Engineer: What surface does this nanobody cover on its target, a bacterial HTH arsR-type domain-containing protein?

The target sequence is: MSLVSDDQLERAASIFRAAGDVSRLKLLHRLSDGEWCVTELAEAAGVGLSTVSQQLRLLRAERIVARRRAGKHIFYSLADAHVSDLIHSAIEHAAEPHSHDRHDDTDGA

The starting nanobody is: DVQLQESGGGLVQAGGSLRLSCAASGSVSDFPSMGWWRQAPGKEREFVARIIGGKTPQLADSVKGRFTISIDSAENTLALQMNRLKPEDTAVYYCFAALDRIYWGQGTQVTVSS

Predicted complex (target, then binder):
């Protein structure tokens, strides 16, 4: 059994806070499908280039997103498979049908 | 200013194939990203496929194994080969190119009958 330090929990909480925004989740969801340029990410998030650049800087500082230069082009991706799994699991869970599992409980409400 | 023109849409039976082409006023291999999005009636526009940096293909999970994206350097076109088409592939398909902004084509209708 491995113990989890308070420092680990604080860093995990910081990751959830950084990802806990609809606009940033739109970016992270798009990034789960590979590398994307800033123009495509701005389109996906429905915001201007300066706003998406600021969000990417925040996500890079938290090591959630990575940046790669290829010639004259800059591309962004999720930092690793752990981040990818986290984003996928959260979105998949949010899409699960709720009415069947809770129908009897909500009938009493 | 980039201009894009799609061709190759049409009506096809489920299980069939279509090949879409997109011509660009600039070199198709020079865009950071160039590809296809689609929109079915009453739905939001959905990513289909793209070529990254003129070299690396990437496809949406819903079309992996069925669609192939490629550049025809001789014709300066981007091509989307769509195989084993399903009724849920029915949509208007838009070519796009990313540069200083996203440039869109006018769209080509793909209809897959069951």
């Amino acid at each position: 059994m491995s113990l989890v330090s308070d420092d680990q929990l604080e860093r995990a909480a910081s990751i959830f806070r950084a990802a806990g925004d609809v606009s940033r989740l739109k970016l992270l969801h798009r990034l789960s499908d590979g590398e994307w340029c800033v123009t495509e990410l701005a389109e996906a998030a429905g915001v201007g280039l300066s706003t998406v650049s600021q969000q990417l800087r925040l996500l890079r500082a938290e090591r959630i997103v990575a940046r790669r230069r290829a010639g004259k082009h800059i591309f962004y991706s999720l930092a690793d498979a752990h981040v990818s799994d986290l984003i996928h699991s959260a979105i998949e869970h949010a899409a699960e049908p709720h009415s069947h599992d809770r129908h009897d409980d909500t009938d009493g409400a | 200013d980039v201009q894009l023109q799609e061709s190759g849409g049409g009506l096809v039976q489920a299980g069939g194939s279509l090949r879409l082409s997109c011509a660009a006023s600039g070199s198709v291999s020079d865009f950071p990203s160039m590809g296809w999005w689609r929109q079915a009636p009453g739905k939001e526009r959905e990513f289909v496929a793209r070529i990254i940096g003129g070299k690396t293909p990437q496809l949406a999970d819903s079309v992996k194994g069925r669609f192939t994206i490629s550049i025809d350097s001789a014709e300066n076109t981007l091509a989307l080969q769509m195989n084993r088409l399903k009724p849920e592939d029915t949509a208007v398909y838009y070519c796009f190119a990313a540069l200083d902004r996203i440039y869109w084509g006018q769209g080509t209708q793909v209809t897959v009958s069951s």

Analyst: It covers a loop from Asp33 to Cys37, a helix carrying Thr39, Glu40 and Glu43, and strands bearing His73 and Phe75. All structures and binding effects here are predictions from modelled interfaces, not measurements. Numbering runs sequentially along each chain, with no antibody scheme.

Engineer: What does I102F do in the binder's CDR3?

Analyst: The modelled interface holds level, so the starting design stays. Phenylalanine lies against the target's Thr39, Glu40 and Glu43 just as isoleucine does, and its larger ring finds no new partner.

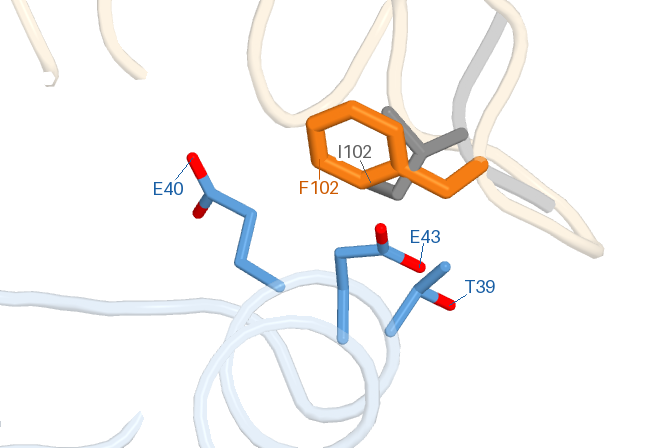
I102F beside target Thr39, Glu40 and Glu43, with the old side chain gray, the new one orange and target residues blue. In every panel, a dashed line is a polar contact in that particular model; the text counts only contacts that most of the models share.

Engineer: And S33K, in CDR1?

Analyst: It comes out far behind in the prediction. The binder's Ser33 hydrogen-bonds to the target's Glu40, whereas the lysine variant has no reliable placement. A positive charge looks suitable beside glutamate, but a long side chain may not fit here.

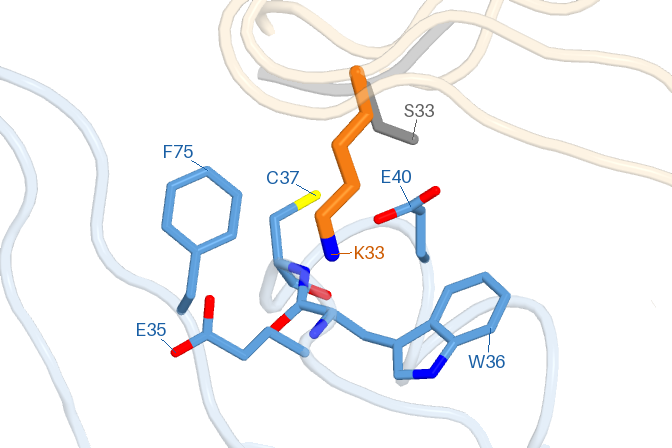
S33K overlaid on the earlier pose, near target Trp36, Cys37 and Glu40.

Engineer: What about R50F/R101Y?

Analyst: The modelled interface deteriorates sharply, and the binding geometry becomes uncertain. Arg50 in CDR2 ordinarily forms a salt bridge with the target's Glu40, hydrogen-bonds to the Glu35 backbone and rests on Trp36. Phenylalanine cannot supply those polar bonds. That seems the likelier cause, since the binder's Arg101 only grazes target Thr39, but the mutations aren't separated.

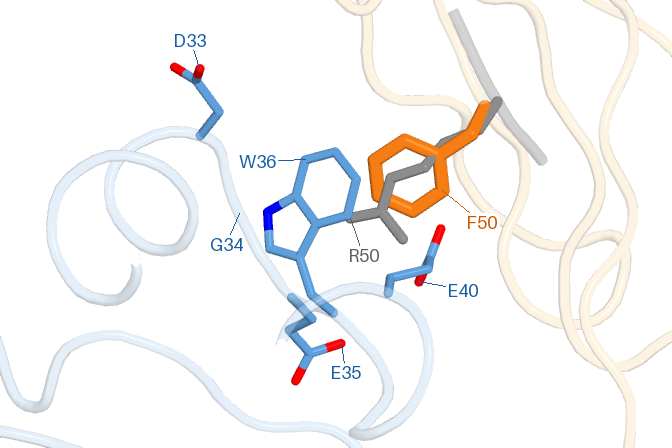
R50F overlaid on the earlier pose, near target Glu35, Trp36 and Glu40.

Engineer: How does P32V/Q58N fare?

Analyst: It finishes about even and isn't kept. Valine in CDR1 retains proline's packing on the target's Cys37 and His73 and adds Phe75. Asparagine in CDR2 preserves glutamine's hydrogen bond to the backbone of target Asp33. Gains and losses elsewhere seem to cancel.

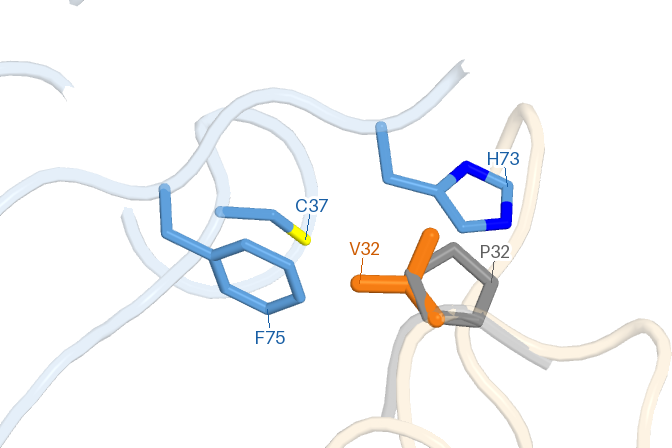
P32V beside target Cys37, His73 and Phe75.

Engineer: What happens with G53M in CDR2?

Analyst: The modelled interface improves, making this the best design so far. Glycine only brushes the target's His73 and Phe75. Methionine packs against Ala70, and its backbone hydrogen-bonds to Arg68. The binder's Ser29 also gains a backbone hydrogen bond with target His73, and its Asp30 a salt bridge with Lys72. A flexible, nonpolar side chain plausibly fills unused space along the strands.

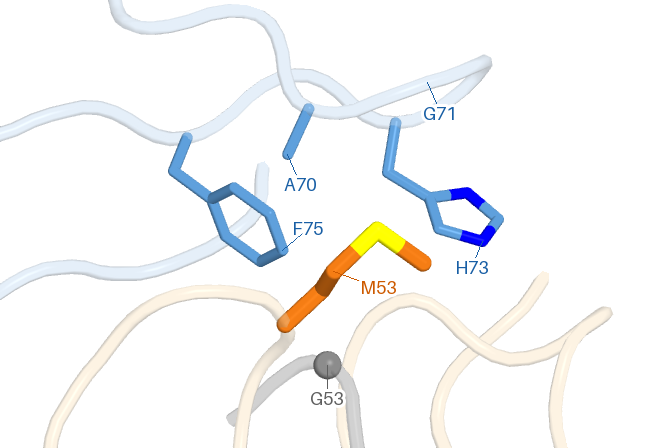
G53M near target Ala70, His73 and Phe75.

Engineer: With Met53 in place, what does I102F do?

Analyst: This time it falls far behind in the prediction. The ring touches the target's Glu40 and Glu43 but loses Thr39. CDR1 also gives up its new bonds to His73 and Lys72, and its packing on Cys37. The same mutation was neutral earlier, so its effect appears to depend on the surrounding sequence.

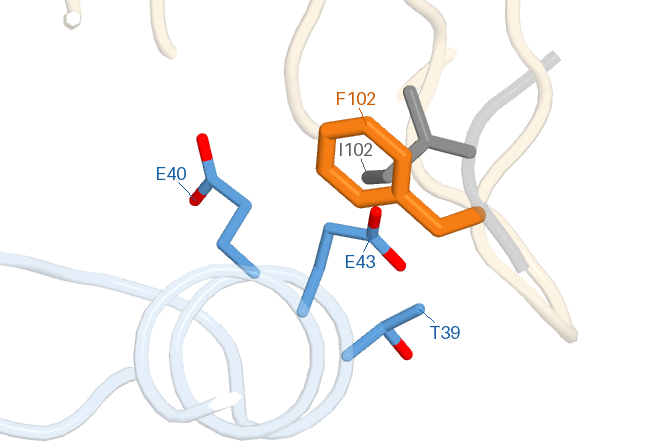
I102F beside target Thr39, Glu40 and Glu43.

Engineer: What about D30Y/S33V/K55R?

Analyst: The modelled interface deteriorates badly, with no dependable pose. Tyrosine removes the charge that pairs the binder's Asp30 with target Lys72, and valine removes the hydroxyl that bonds to Glu40. Arginine keeps the binder's position 55 positive beside the target's like-charged Arg68. Any of these could contribute.

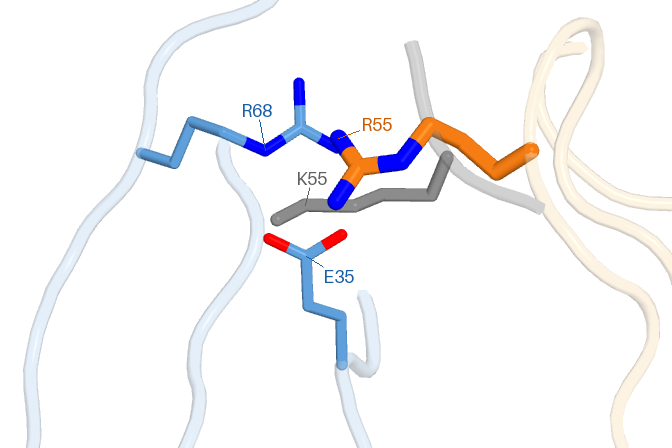
K55R near target Glu35 and Arg68.

Engineer: And P32N/I102F?

Analyst: That pair comes out far behind, and the prediction cannot settle on a pose. Both mutations disturb packing positions: proline against the target's Cys37, His73 and Phe75, and isoleucine against its helix. I102F alone already does poorly in this background, so asparagine can't be singled out.

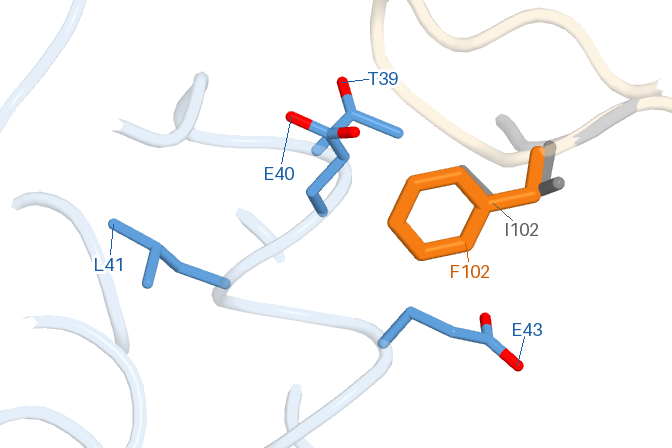
I102F overlaid on the earlier pose, near target Thr39, Glu40 and Glu43.

Engineer: What comes of G54S/F96L?

Analyst: The modelled interface deteriorates. The binder's Gly54 and Phe96 make only glancing contact with target Arg68 and Glu40 respectively, and neither replacement keeps a steady contact. The bonds from binder Ser29, Asp30 and Met53 also disappear. The original residues may help shape their loops, though the contacts don't establish that.

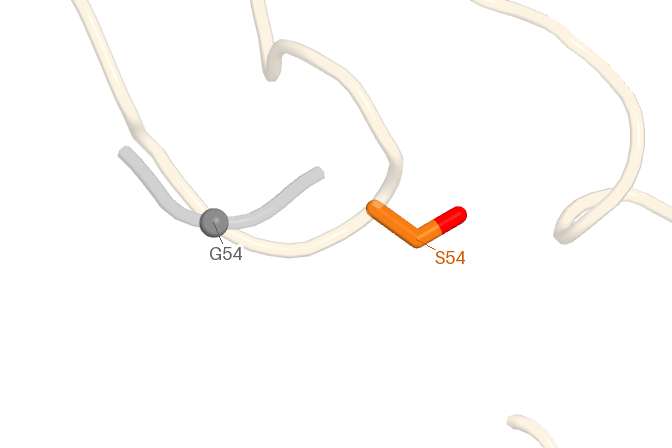
G54S with the old binder overlaid on the new pose, and no target residue close enough to draw.

Engineer: How about P32G alone?

Analyst: It ends up behind in the prediction. Glycine makes a backbone hydrogen bond to the target's His73 but surrenders proline's packing on Cys37, His73 and Phe75. The Lys72 salt bridge goes too. This patch probably benefits from a side chain to cover it.

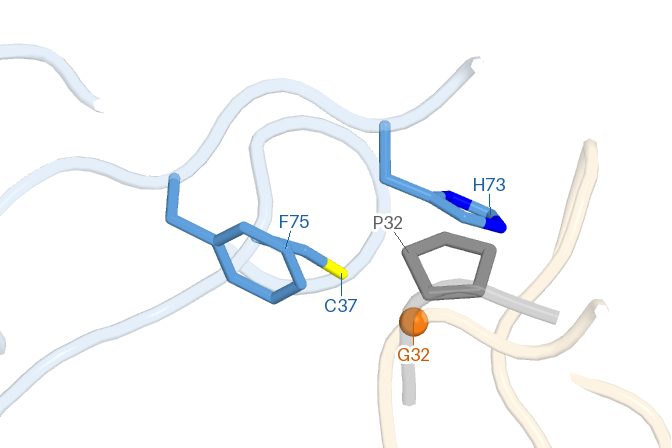
P32G beside target Cys37, His73 and Phe75.

Engineer: What does R50N/M53Q/A98Y give?

Analyst: A large deterioration of the modelled interface, with no trustworthy placement. Asparagine cannot form the salt bridge to target Glu40, and glutamine puts a polar group where methionine meets Ala70. In CDR3, tyrosine replaces a small alanine that already touches Glu40. Crowding there is plausible but not isolated.

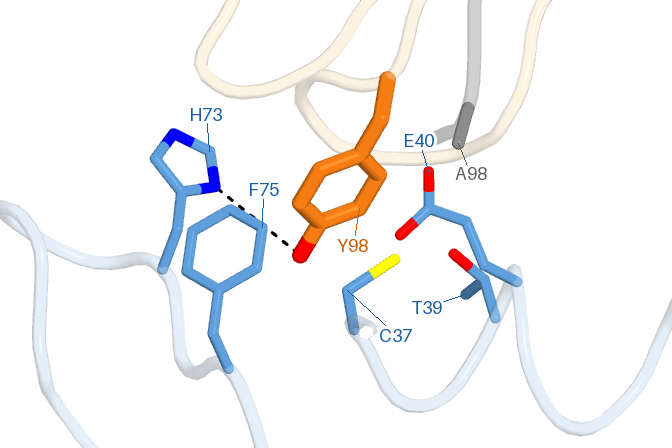
A98Y near target Cys37, Thr39 and Glu40.

Engineer: And D30K/F31I/A98V?

Analyst: It trails by a wide margin in the prediction, and its pose is unresolved. Lysine turns the attraction to target Lys72 into potential repulsion, while valine adds bulk beside Glu40. The binder's Phe31 has little contact with target His73 to lose. Charge reversal and crowding are both candidate explanations.

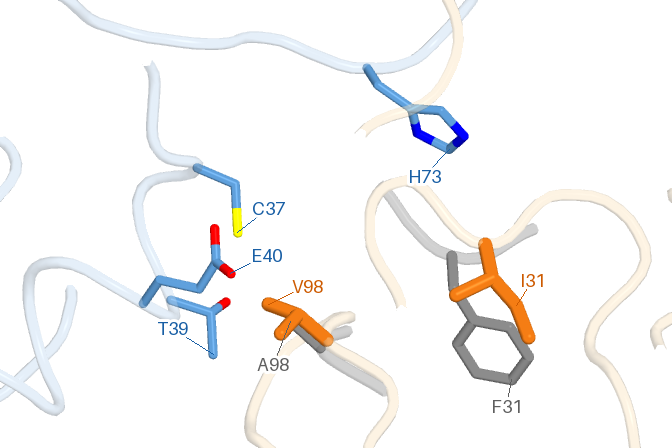
A98V and F31I overlaid on the earlier pose, near target Cys37, Glu40 and His73.

Engineer: What about R50N/L99Q?

Analyst: The modelled interface is essentially as good as before, so the G53M design stays. Asn50 hydrogen-bonds to the target's Glu40 in place of arginine's salt bridge and other contacts. Gln99 loses leucine's backbone hydrogen bond to Thr39. New packing may compensate, with binder Phe47 on Trp36 and Met53 on His73 and Phe75. Position 50 can evidently manage without a charge here.

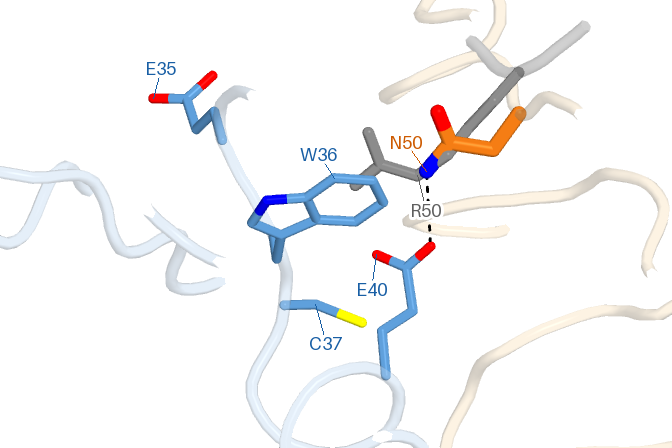
R50N beside target Glu35, Trp36 and Glu40.

Engineer: How does P32N/R50K do?

Analyst: It comes out ahead in the prediction and becomes the best design so far. Asn32 still packs on the target's Cys37 and Phe75, and now hydrogen-bonds to His73. Lys50 keeps arginine's contacts with Glu35, Trp36 and Glu40, adding packing on Glu40. Binder Phe47 meets Trp36, and Met53 picks up His73 and Phe75.

The bonds from binder Ser29, Asp30 and Met53 vanish here too, so losing them isn't decisive. Combining packing with polar bonds may explain the gain, but neither mutation earns the credit alone.

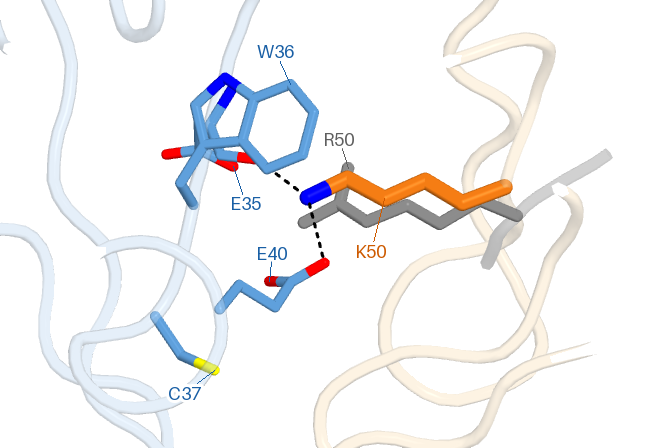
R50K beside target Glu35, Trp36 and Glu40.

Engineer: Building on that, what does F31S/Q58H/I102F do?

Analyst: The modelled interface improves, and all three mutations are carried forward. His58 keeps glutamine's hydrogen bond to the backbone of target Asp33 and adds one to its side chain, while giving up Gly34 and Glu35. Ser31, like phenylalanine, scarcely reaches target His73, but neighbouring Asp30 regains its Lys72 salt bridge.

Phe102 touches target Glu40 and Glu43 without Thr39, just as when I102F did badly. Its own contacts therefore don't explain the difference.

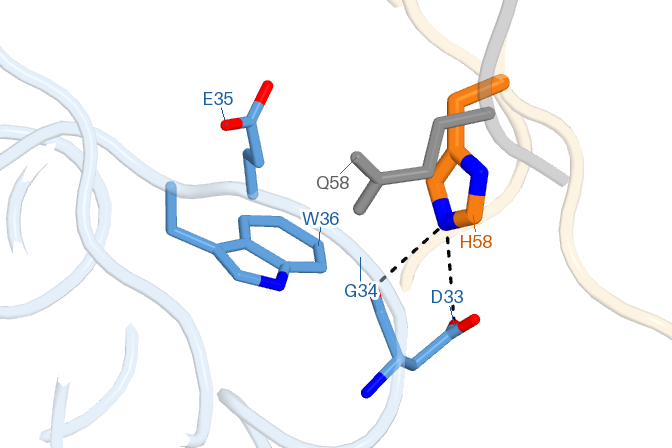
Q58H beside target Asp33, Gly34 and Glu35.

Engineer: And N32D/I52L/F102M?

Analyst: This variant lands far behind in the prediction. Asp32 keeps the hydrogen bond to target His73 but loses the packing on Cys37 and Phe75. Leu52 still touches Phe75, and Met102 meets Thr39 as well as Glu40 and Glu43. Elsewhere, binder Ser33 loses its bond to Glu40, and Asp30 its bridge to Lys72. An added negative charge near this acidic surface may be responsible, though it isn't tested alone.

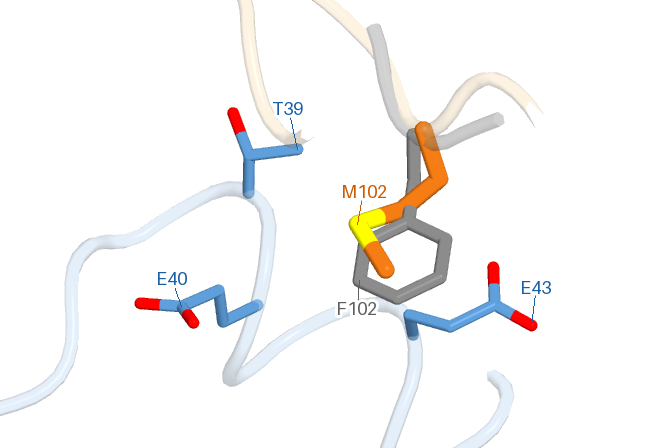
F102M beside target Thr39, Glu40 and Glu43.

Engineer: Which design is best overall?

Analyst: The one carrying F31S/P32N/R50K/G53M/Q58H/I102F. Its modelled interface is confidently placed and far better than the starting one.

Its sequence is: DVQLQESGGGLVQAGGSLRLSCAASGSVSDSNSMGWWRQAPGKEREFVAKIIMGKTPHLADSVKGRFTISIDSAENTLALQMNRLKPEDTAVYYCFAALDRFYWGQGTQVTVSS

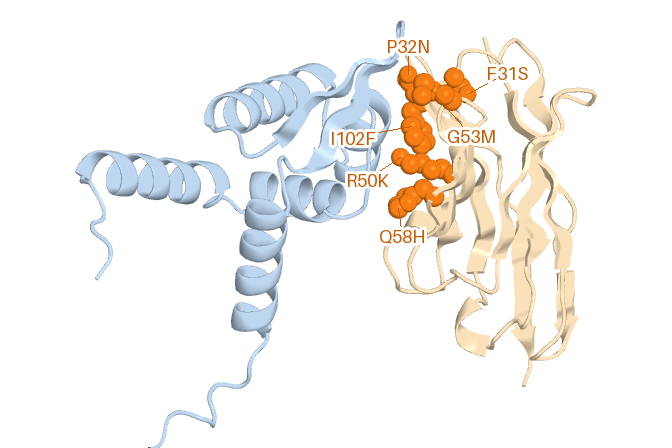
The final complex, with the target pale blue, the binder pale orange and the side chains that differ from the start as orange spheres.

Engineer: What does this target want from a binder?

Analyst: The predictions favor small residues and hydrogen-bond donors around the target's Glu40: serine at binder position 33, alanine at 98, and lysine or arginine at 50, with asparagine tolerated there in one combination. Along the strands, they favor methionine at 53, a nonpolar residue at 52, and a neutral side chain at 32 that covers Cys37 and Phase-matched His73, as asparagine does while also reaching Phe75. The best design also pairs its Asp30 with target Lys72, His58 with Asp33, and Phe47 with Trp36. Position 102 takes a hydrophobic residue against the helix, but phenylalanine's value depends on context.

The predictions argue against lysine at binder position 33 and glycine at 32. With less certainty, because those mutations come in groups, they also disfavor extra bulk at 98, phenylalanine at 50, aspartate at 32, and tyrosine or lysine at 30.